The target is the carboxypeptidase inhibitor from Rhipicephalus bursa.

Target sequence: NECVSKGFGCLPQSDCPQEARLSYGGCSTVCCDLSKLTGCKGKGGECNPLDRQCKELQAESASCGKGQKCCVWLH

Starting minibinder: SSRVYEEVAAEMAKKYPAHAAHLQQFKAYLELLAEEIERAGGLPEKVDRLVEALKRRLKRRYEGVDPRFLEELKREFVERFIAAQ

Predicted complex (target, then binder):
């Protein structure tokens, strides 16, 4: 699709802050300038409650704010 | 596993320049895969299941990724990671 062919990524809206969103087509989600993502989202993680079972990216958890940690999963 | 990923990622960025930014997003997932392979003792059937789980996770989160890119990335990383053990 156009978004990916230009070197960007299609991500769910919750994973792409407004300032990183692009208008290129081809995504059923939103086109996102992945290079503008920072902290947890910049490393591919998702911010989750502290009691969630996940692989924590500890260096990035501070970017999630109080009561949250940065998570990745395989499953 | 970080050194293995960086070597593979550099090669993949040259071959698939449109996915260079995805490689920064994927690092943590491939490192988690390596941890799970070690926990599984490298048993081939378990490694295959873990690799398939990663593939489904990345396809779900990152729409439109070239399947050839994803297949080559995971194959090159897993093969080199196991060889380095």
């Amino acid at each position: 699709n156009e978004c990916v062919s230009k070197g960007f990524g299609c991500l769910p809206q919750s994973d792409c802050p407004q300032e990183a969103r692009l208008s290129y087509g081809g995504c059923s989600t939103v086109c996102c300038d992945l290079s503008k993502l920072t902290g947890c989202k910049g490393k591919g993680g998702e911010c989750n409650p502290l009691d969630r079972q996940c692989k924590e990216l500890q260096a990035e958890s501070a970017s999630c704010g109080k009561g949250q940690k940065c998570c990745v999963w395989l499953h | 596993s970080s050194r293995v990923y960086e070597e593979v990622a550099a090669e993949m960025a040259k071959k698939y320049p449109a996915h260079a930014a995805h490689l920064q997003q994927f690092k943590a997932y491939l490192e988690l895969l390596a941890e799970e392979i070690e926990r599984a003792g490298g048993l081939p059937e378990k490694v295959d299941r873990l690799v398939e789980a990663l593939k489904r996770r990345l396809k779900r989160r990152y729409e439109g990724v070239d399947p050839r890119f994803l297949e080559e990335l995971k194959r090159e990383f897993v093969e080199r990671f196991i060889a380095a053990q």

All structures and mutation effects described here are computed predictions, not measurements.

## Trial 1: Gln24

Changing glutamine 24 to glutamate in the binder is expected to leave affinity for the target about the same. The glutamine, on helix 2, only grazes target Gly42 and Lys43, while glutamate forms a salt bridge with Lys43. The new charge pair brings no evident benefit, so the starting sequence remains the working design.

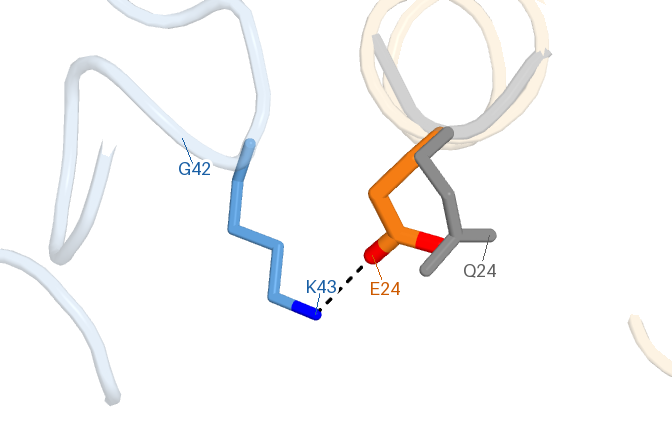
Glutamine 24 to glutamate beside target Gly42 and Lys43, with the old side chain gray, the new one orange and target residues blue. Here and below, any dashes link polar atoms that lie close in one sampled model; the description keeps to bonds found in a majority of the models.

## Trial 2: Gln25

Glutamine 25 to valine: probable impairment of binding. Gln25 hydrogen-bonds to the target backbone at Lys41 and Gly42. Valine still rests against target Gly44 but has no polar group to make those bonds, which likely explains the loss. Gln25 stays.

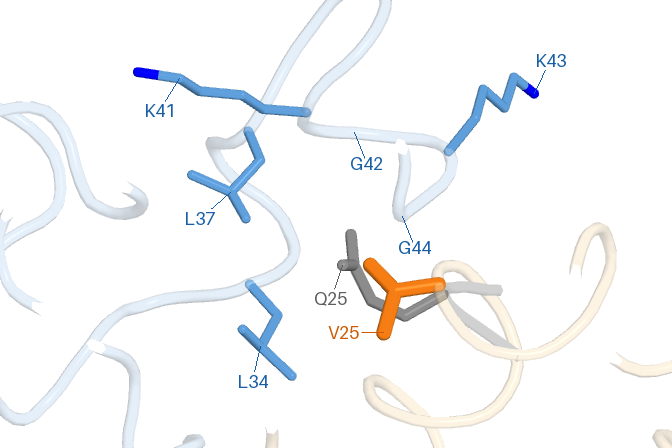
Glutamine 25 to valine, with target Lys41, Gly42 and Gly44.

## Trial 3: Gln25 again

I'd call glutamine 25 to arginine a big loser for predicted binding. Arginine keeps the bond to target Lys41 and reaches Leu34 and Leu37, but misses Gly42. Elsewhere, binder Glu63 loses its backbone bond to target Cys10. The longer side chain may disturb the fit, and it is dropped.

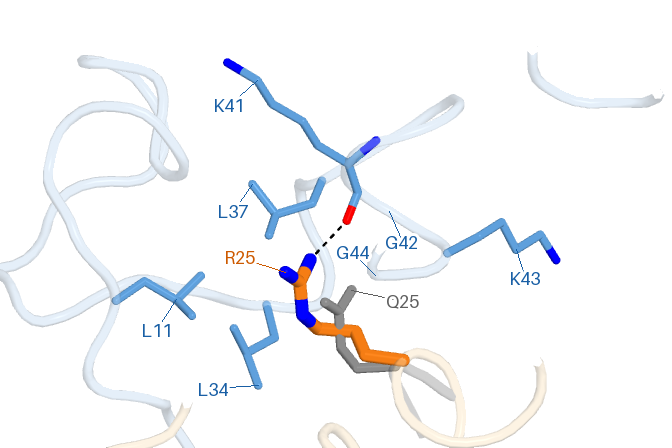
Glutamine 25 to arginine, with target Leu34, Leu37, Lys41 and Gly42.

## Trial 4: Leu32

Changing leucine 32 to tyrosine is expected to raise affinity slightly. Both side chains lie against target Lys55, Val72, Trp73 and Leu74, but the broader ring may cover this largely nonpolar patch better. Target Leu74 also gains a backbone hydrogen bond with binder Leu54 while losing touch with binder Leu33. Tyr32 joins the working design.

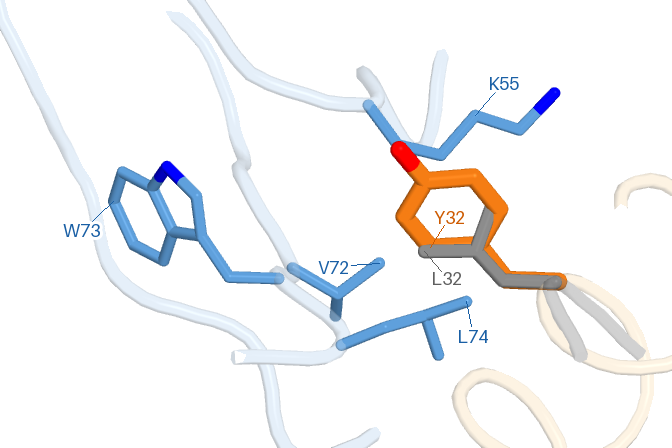
Leucine 32 to tyrosine, with target Lys55, Val72, Trp73 and Leu74.

## Trial 5: Arg61

Arginine 61 to tyrosine: probable severe impairment. From helix 3, Arg61 forms salt bridges with target Asp15 and Glu46 and bonds to the Gly45 backbone. Tyrosine merely leans on target Leu11. This acidic site appears to want a positive charge, so Arg61 stays.

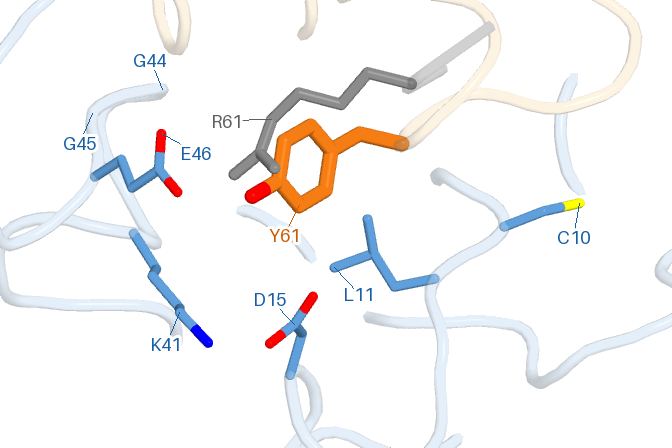
Arginine 61 to tyrosine, with target Leu11, Asp15, Gly45 and Glu46.

## Trial 6: His22, Tyr32, Glu63

I'd call histidine 22 to tyrosine, tyrosine 32 to tryptophan and glutamate 63 to leucine together a heavy loser for predicted binding. Tyr22 adds a bond to the target's Cys10 backbone, but Trp32 loses target Val72 and Leu74. Leu63 gives up the loop's hydrogen bonds to target Cys10, Ser28 and Thr29. That lost network is a plausible cause, though not an isolated one. None is kept.

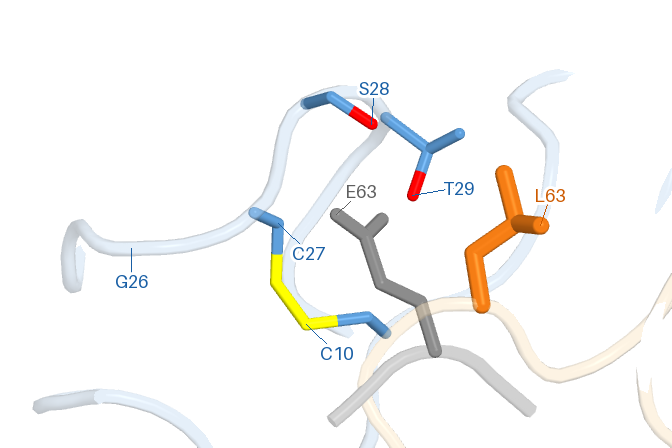
Glutamate 63 to leucine, with target Cys10, Ser28 and Thr29.

## Trial 7: His19, Glu38, Glu72

Changing histidine 19 to tyrosine, glutamate 38 to valine and glutamate 72 to aspartate is expected to raise affinity. Tyr19 touches target Val4 as histidine did, and the other positions make no lasting target contact before or after. Binder Gln25 gains contact with target Leu34, but the contacts hardly explain the improvement. All three enter the working design.

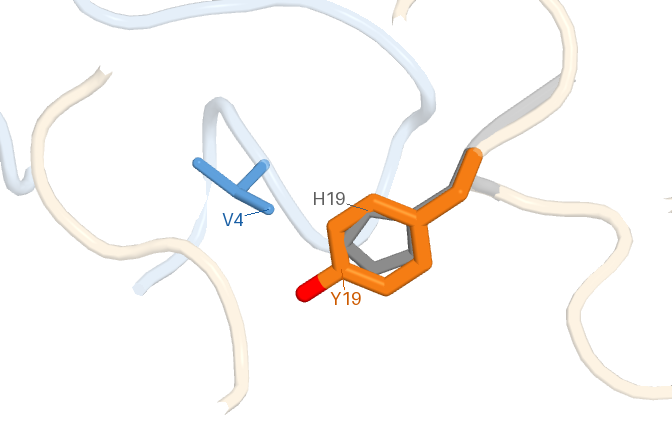
Histidine 19 to tyrosine, with target Val4.

## Trial 8: Ala53, Arg61, Glu63

Alanine 53 to tyrosine, arginine 61 to leucine and glutamate 63 to glutamine: probable severe impairment. The mutant cannot be placed reliably on the target, so its contacts are unknown. Leucine cannot replace Arg61's salt bridges to target Asp15 and Glu46, although any of the mutations could contribute. The set is dropped.

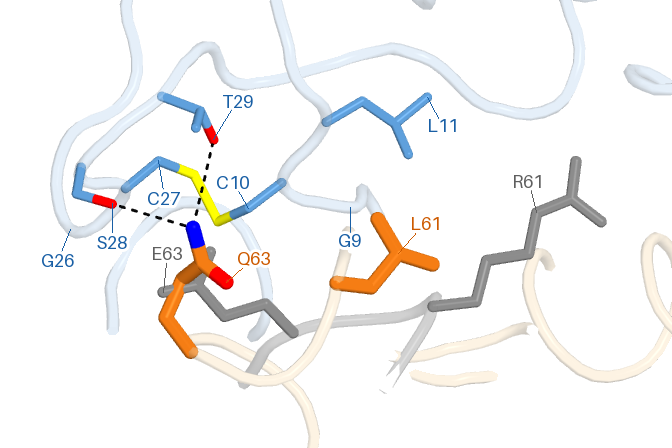
Glutamate 63 to glutamine and arginine 61 to leucine, with target Cys10, Leu11, Ser28 and Thr29.

## Trial 9: His22, Gln25, Leu33

I'd call histidine 22 to leucine, glutamine 25 to leucine and leucine 33 to valine a major loser for modelled binding. Leu22 and Leu25 still touch target Leu34, and Val33 meets target Leu74. However, the bonds to the target's Lys41 and Gly42 backbone vanish, as in trial 2, and nonpolar contact seems a poor substitute. None carries forward.

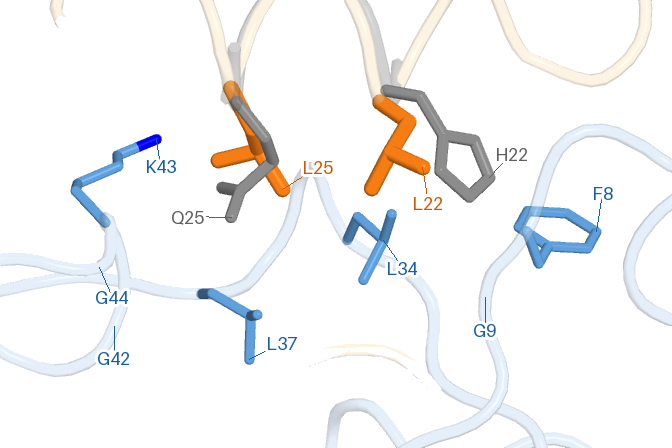
Glutamine 25 to leucine and histidine 22 to leucine, with target Leu34, Gly42 and Lys43.

## Trial 10: Gln25, Glu36, Leu54

Changing glutamine 25 to tyrosine, glutamate 36 to valine and leucine 54 to aspartate is expected to lower affinity sharply. The binder shifts, and Tyr25 bonds to target Gly42 and Gly44 through its backbone, without glutamine's side-chain bonds. Positions 36 and 54 both lose target Leu74, probably a poor neighbor for charged aspartate. The working design stands.

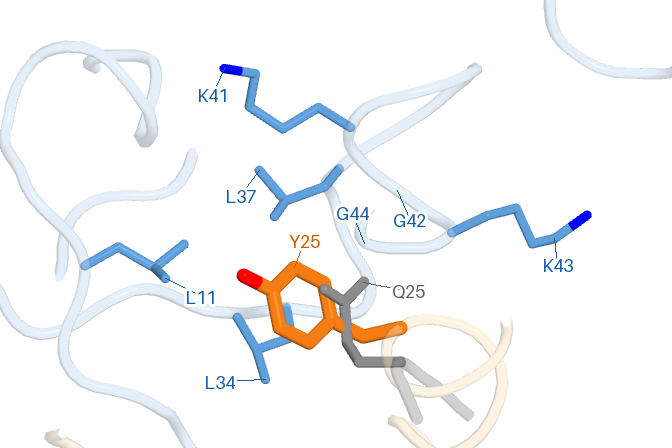
Glutamine 25 to tyrosine, with target Leu34, Leu37, Gly42 and Gly44.

## Trial 11: Tyr29, Glu35, Glu63

Tyrosine 29 to leucine, glutamate 35 to glutamine and glutamate 63 to threonine: probable impairment. Leu29 loses the hydrogen bond to target Gly44, and Gln35 the salt bridge to target Lys55. Thr63 holds target Cys10 and Thr29 but releases Ser28. Binder Gln25 loses its bonds too, so the cost may be spread across several polar contacts. None is kept.

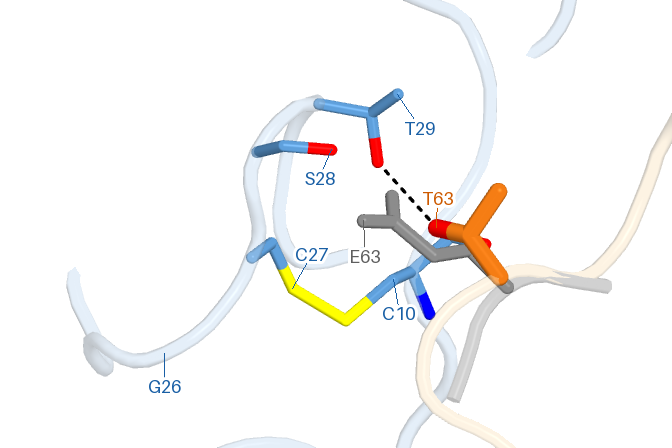
Glutamate 63 to threonine, with target Cys10, Ser28 and Thr29.

## Trial 12: His22, Tyr32, Arg57

I'd call histidine 22 to serine, tyrosine 32 to methionine and arginine 57 to histidine a loser for predicted binding. Ser22 bonds to the target's Gly7 backbone, Met32 leaves target Leu74 for Glu56 and Leu57, and His57 lacks arginine's salt bridge to target Glu46. The binder also moves, making blame hard to assign. All three are dropped.

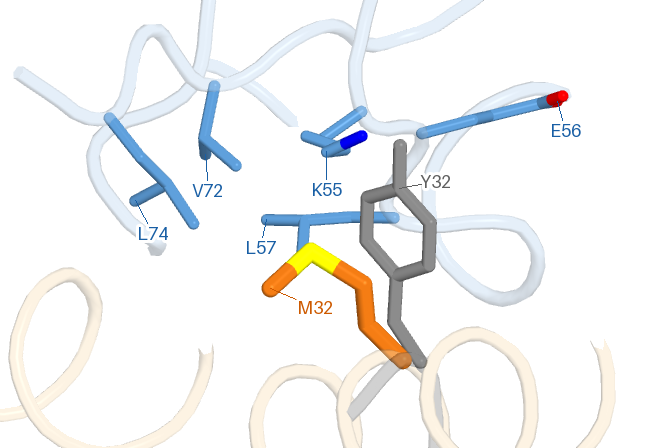
Tyrosine 32 to methionine, with the old binder overlaid on the new pose beside target Lys55, Glu56, Leu57 and Val72.

## Trial 13: Tyr19, Tyr29, Tyr32

Changing tyrosine 19 to histidine, tyrosine 29 to histidine and tyrosine 32 to leucine is expected to lower affinity. His29 still touches target Gly44 but loses the bond to it and the contact with Val72. His19 and Leu32 keep similar contacts, yet they undo mutations from earlier gains, which may account for the decline. The tyrosines stay.

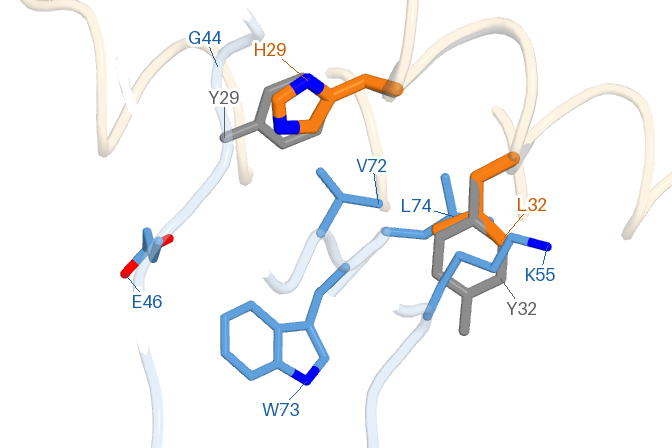
Tyrosine 32 to leucine and tyrosine 29 to histidine, with target Gly44, Lys55 and Val72.

## Trial 14: Tyr29

Tyrosine 29 to serine: probable wash. Serine loses the bond to target Gly44 and only brushes Val72, while binder Arg61 loses its salt bridge to target Glu46. The contacts don't explain this tolerance, but the ring at 29 appears dispensable. The working design is unchanged.

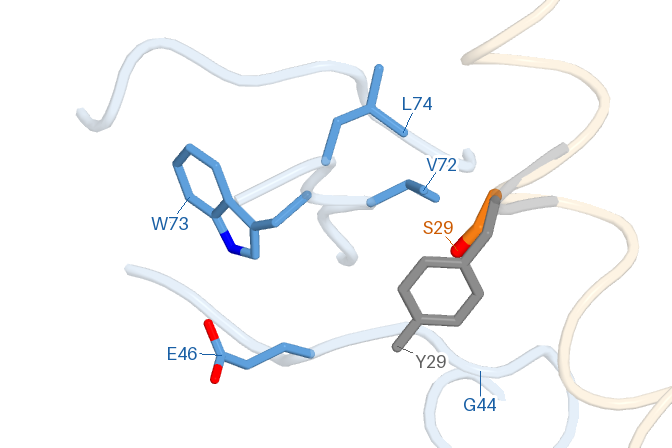
Tyrosine 29 to serine, with target Gly44, Glu46 and Val72.

## Trial 15: Ala21

I'd call alanine 21 to leucine a narrow winner for predicted binding. Alanine touches target Leu34, and leucine extends that contact to Ser35. It probably buries a little more surface without disturbing its neighbors. Leu21 joins the working design.

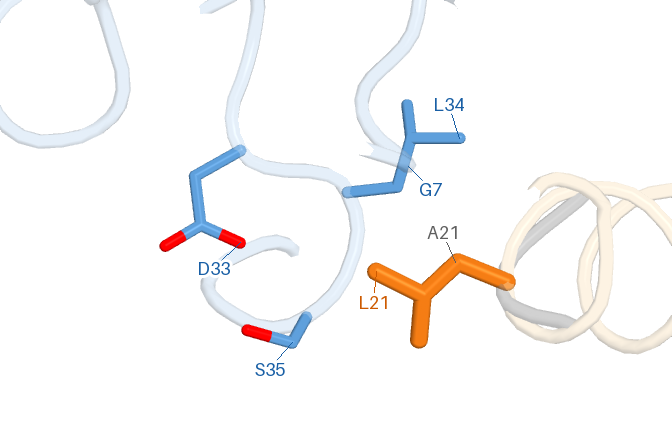
Alanine 21 to leucine, with target Leu34 and Ser35.

## Trial 16: Ala53, Leu54, Arg60

Changing alanine 53 to valine, leucine 54 to valine and arginine 60 to serine is expected to lower affinity. Both valines meet target Trp73, but position 54 loses its hold on target Leu74, and Ser60 drops the bond to the target's His75 backbone. Valine also suits helices poorly, so adjacent valines may strain helix 3. None is kept.

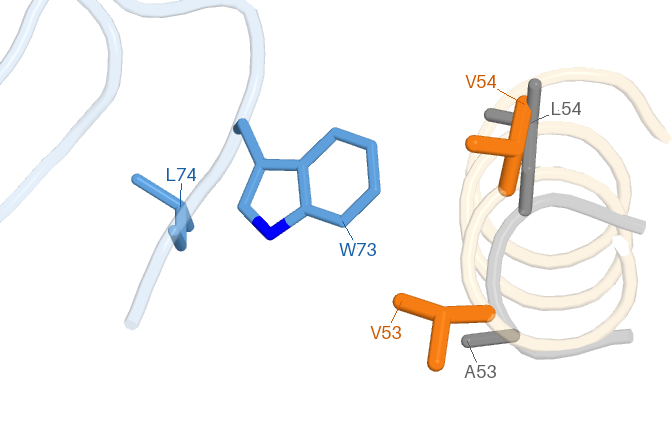
Leucine 54 to valine and alanine 53 to valine, with target Trp73 and Leu74.

## Trial 17: Ala18, Leu21, Tyr32

Alanine 18 to serine, leucine 21 to alanine and tyrosine 32 to leucine: probable impairment. Position 18 only skims the target either way. Ala21 gives up target Ser35, and although Leu32 covers the same patch as tyrosine, binder Leu54 loses its backbone bond to target Leu74. Reversing two small gains likely explains the result, and the set is dropped.

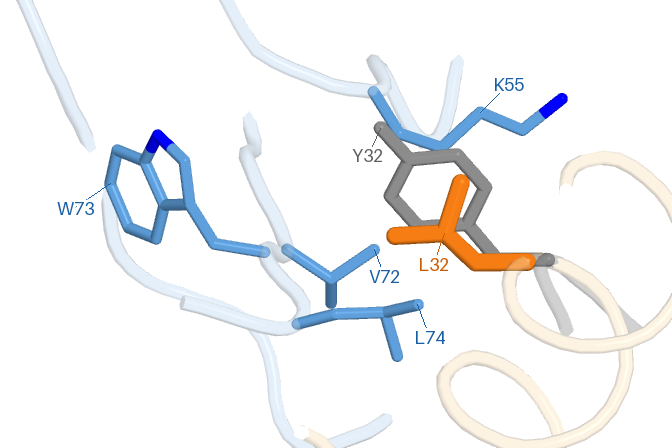
Tyrosine 32 to leucine, with target Lys55, Val72, Trp73 and Leu74.

## Trial 18: Glu45

I'd call glutamate 45 to alanine neutral for predicted binding. Neither side chain at this helix 3 position stays in contact with the target, so the charge presumably matters little. Glu45 remains.

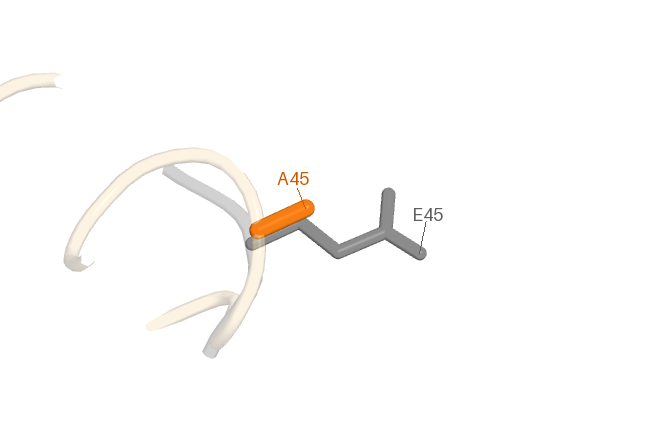
Glutamate 45 to alanine, with no target residue near enough to show.

## Trial 19: Gln24, Tyr29, Lys74

Changing glutamine 24 to glycine, tyrosine 29 to lysine and lysine 74 to leucine in the binder is expected to raise affinity. Positions 24 and 74 have no lasting target contact before or after. Lys29 keeps the bond to the target's Gly44 backbone and adds one to the Val72 backbone, plausibly because its flexible amine can reach both carbonyls.

Binder Arg57 and Arg61 also gain bonds to the target backbone, while Tyr32 loses target Val72 and Leu74. No mutation can be credited alone, and all three are kept.

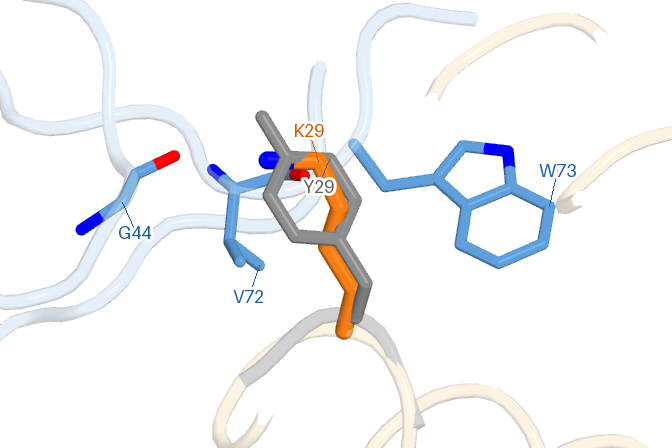
Tyrosine 29 to lysine, with target Gly44, Val72 and Trp73.

## What this target wants

The best design overall is: SSRVYEEVAAEMAKKYPAYALHLGQFKAKLEYLAEEIVRAGGLPEKVDRLVEALKRRLKRRYEGVDPRFLEDLLREFVERFIAAQ

It carries Tyr19, Leu21, Gly24, Lys29, Tyr32, Val38, Asp72 and Leu74. Its interface is modelled with confidence, and it is predicted to bind far better than the starting design.

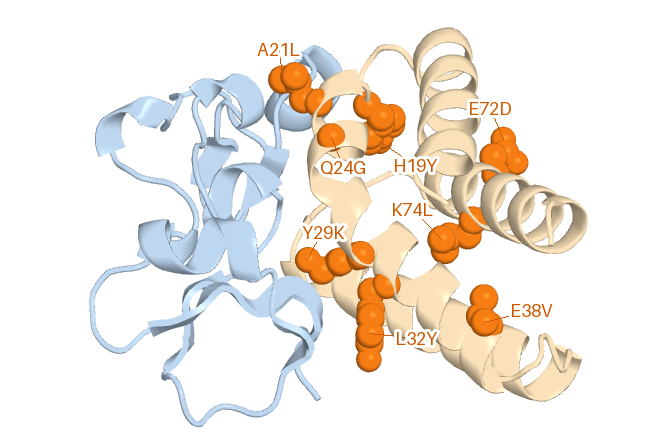
The final complex, with the target pale blue, the binder pale orange and side chains that differ from the start as orange spheres.

The predictions most clearly favor two polar anchors on the binder: Gln25, bonding to the target backbone at Lys41 and Gly42, and Arg61, facing acidic target Asp15 and Glu46. They also favor keeping Glu63 against target Cys10, Ser28 and Thr29, Glu35 beside target Lys55, and Leu54 and Arg57 near target Trp73, though that evidence comes only from combined mutations.

Around those anchors, modest extra bulk is predicted to help: leucine at 21 against target Leu34 and Ser35, and tyrosine at 32 against target Lys55 and Trp73. An aromatic Tyr19 by target Val4 and a hydrogen-bonding Lys29 by target Gly44 and Val72 each belong to a favorable combination.

The predictions argue against swapping the polar anchors for nonpolar or bulkier side chains, and more tentatively against aspartate or valine at 54. They favor a binder that adds contact while keeping its hydrogen bonds to the target's exposed backbone.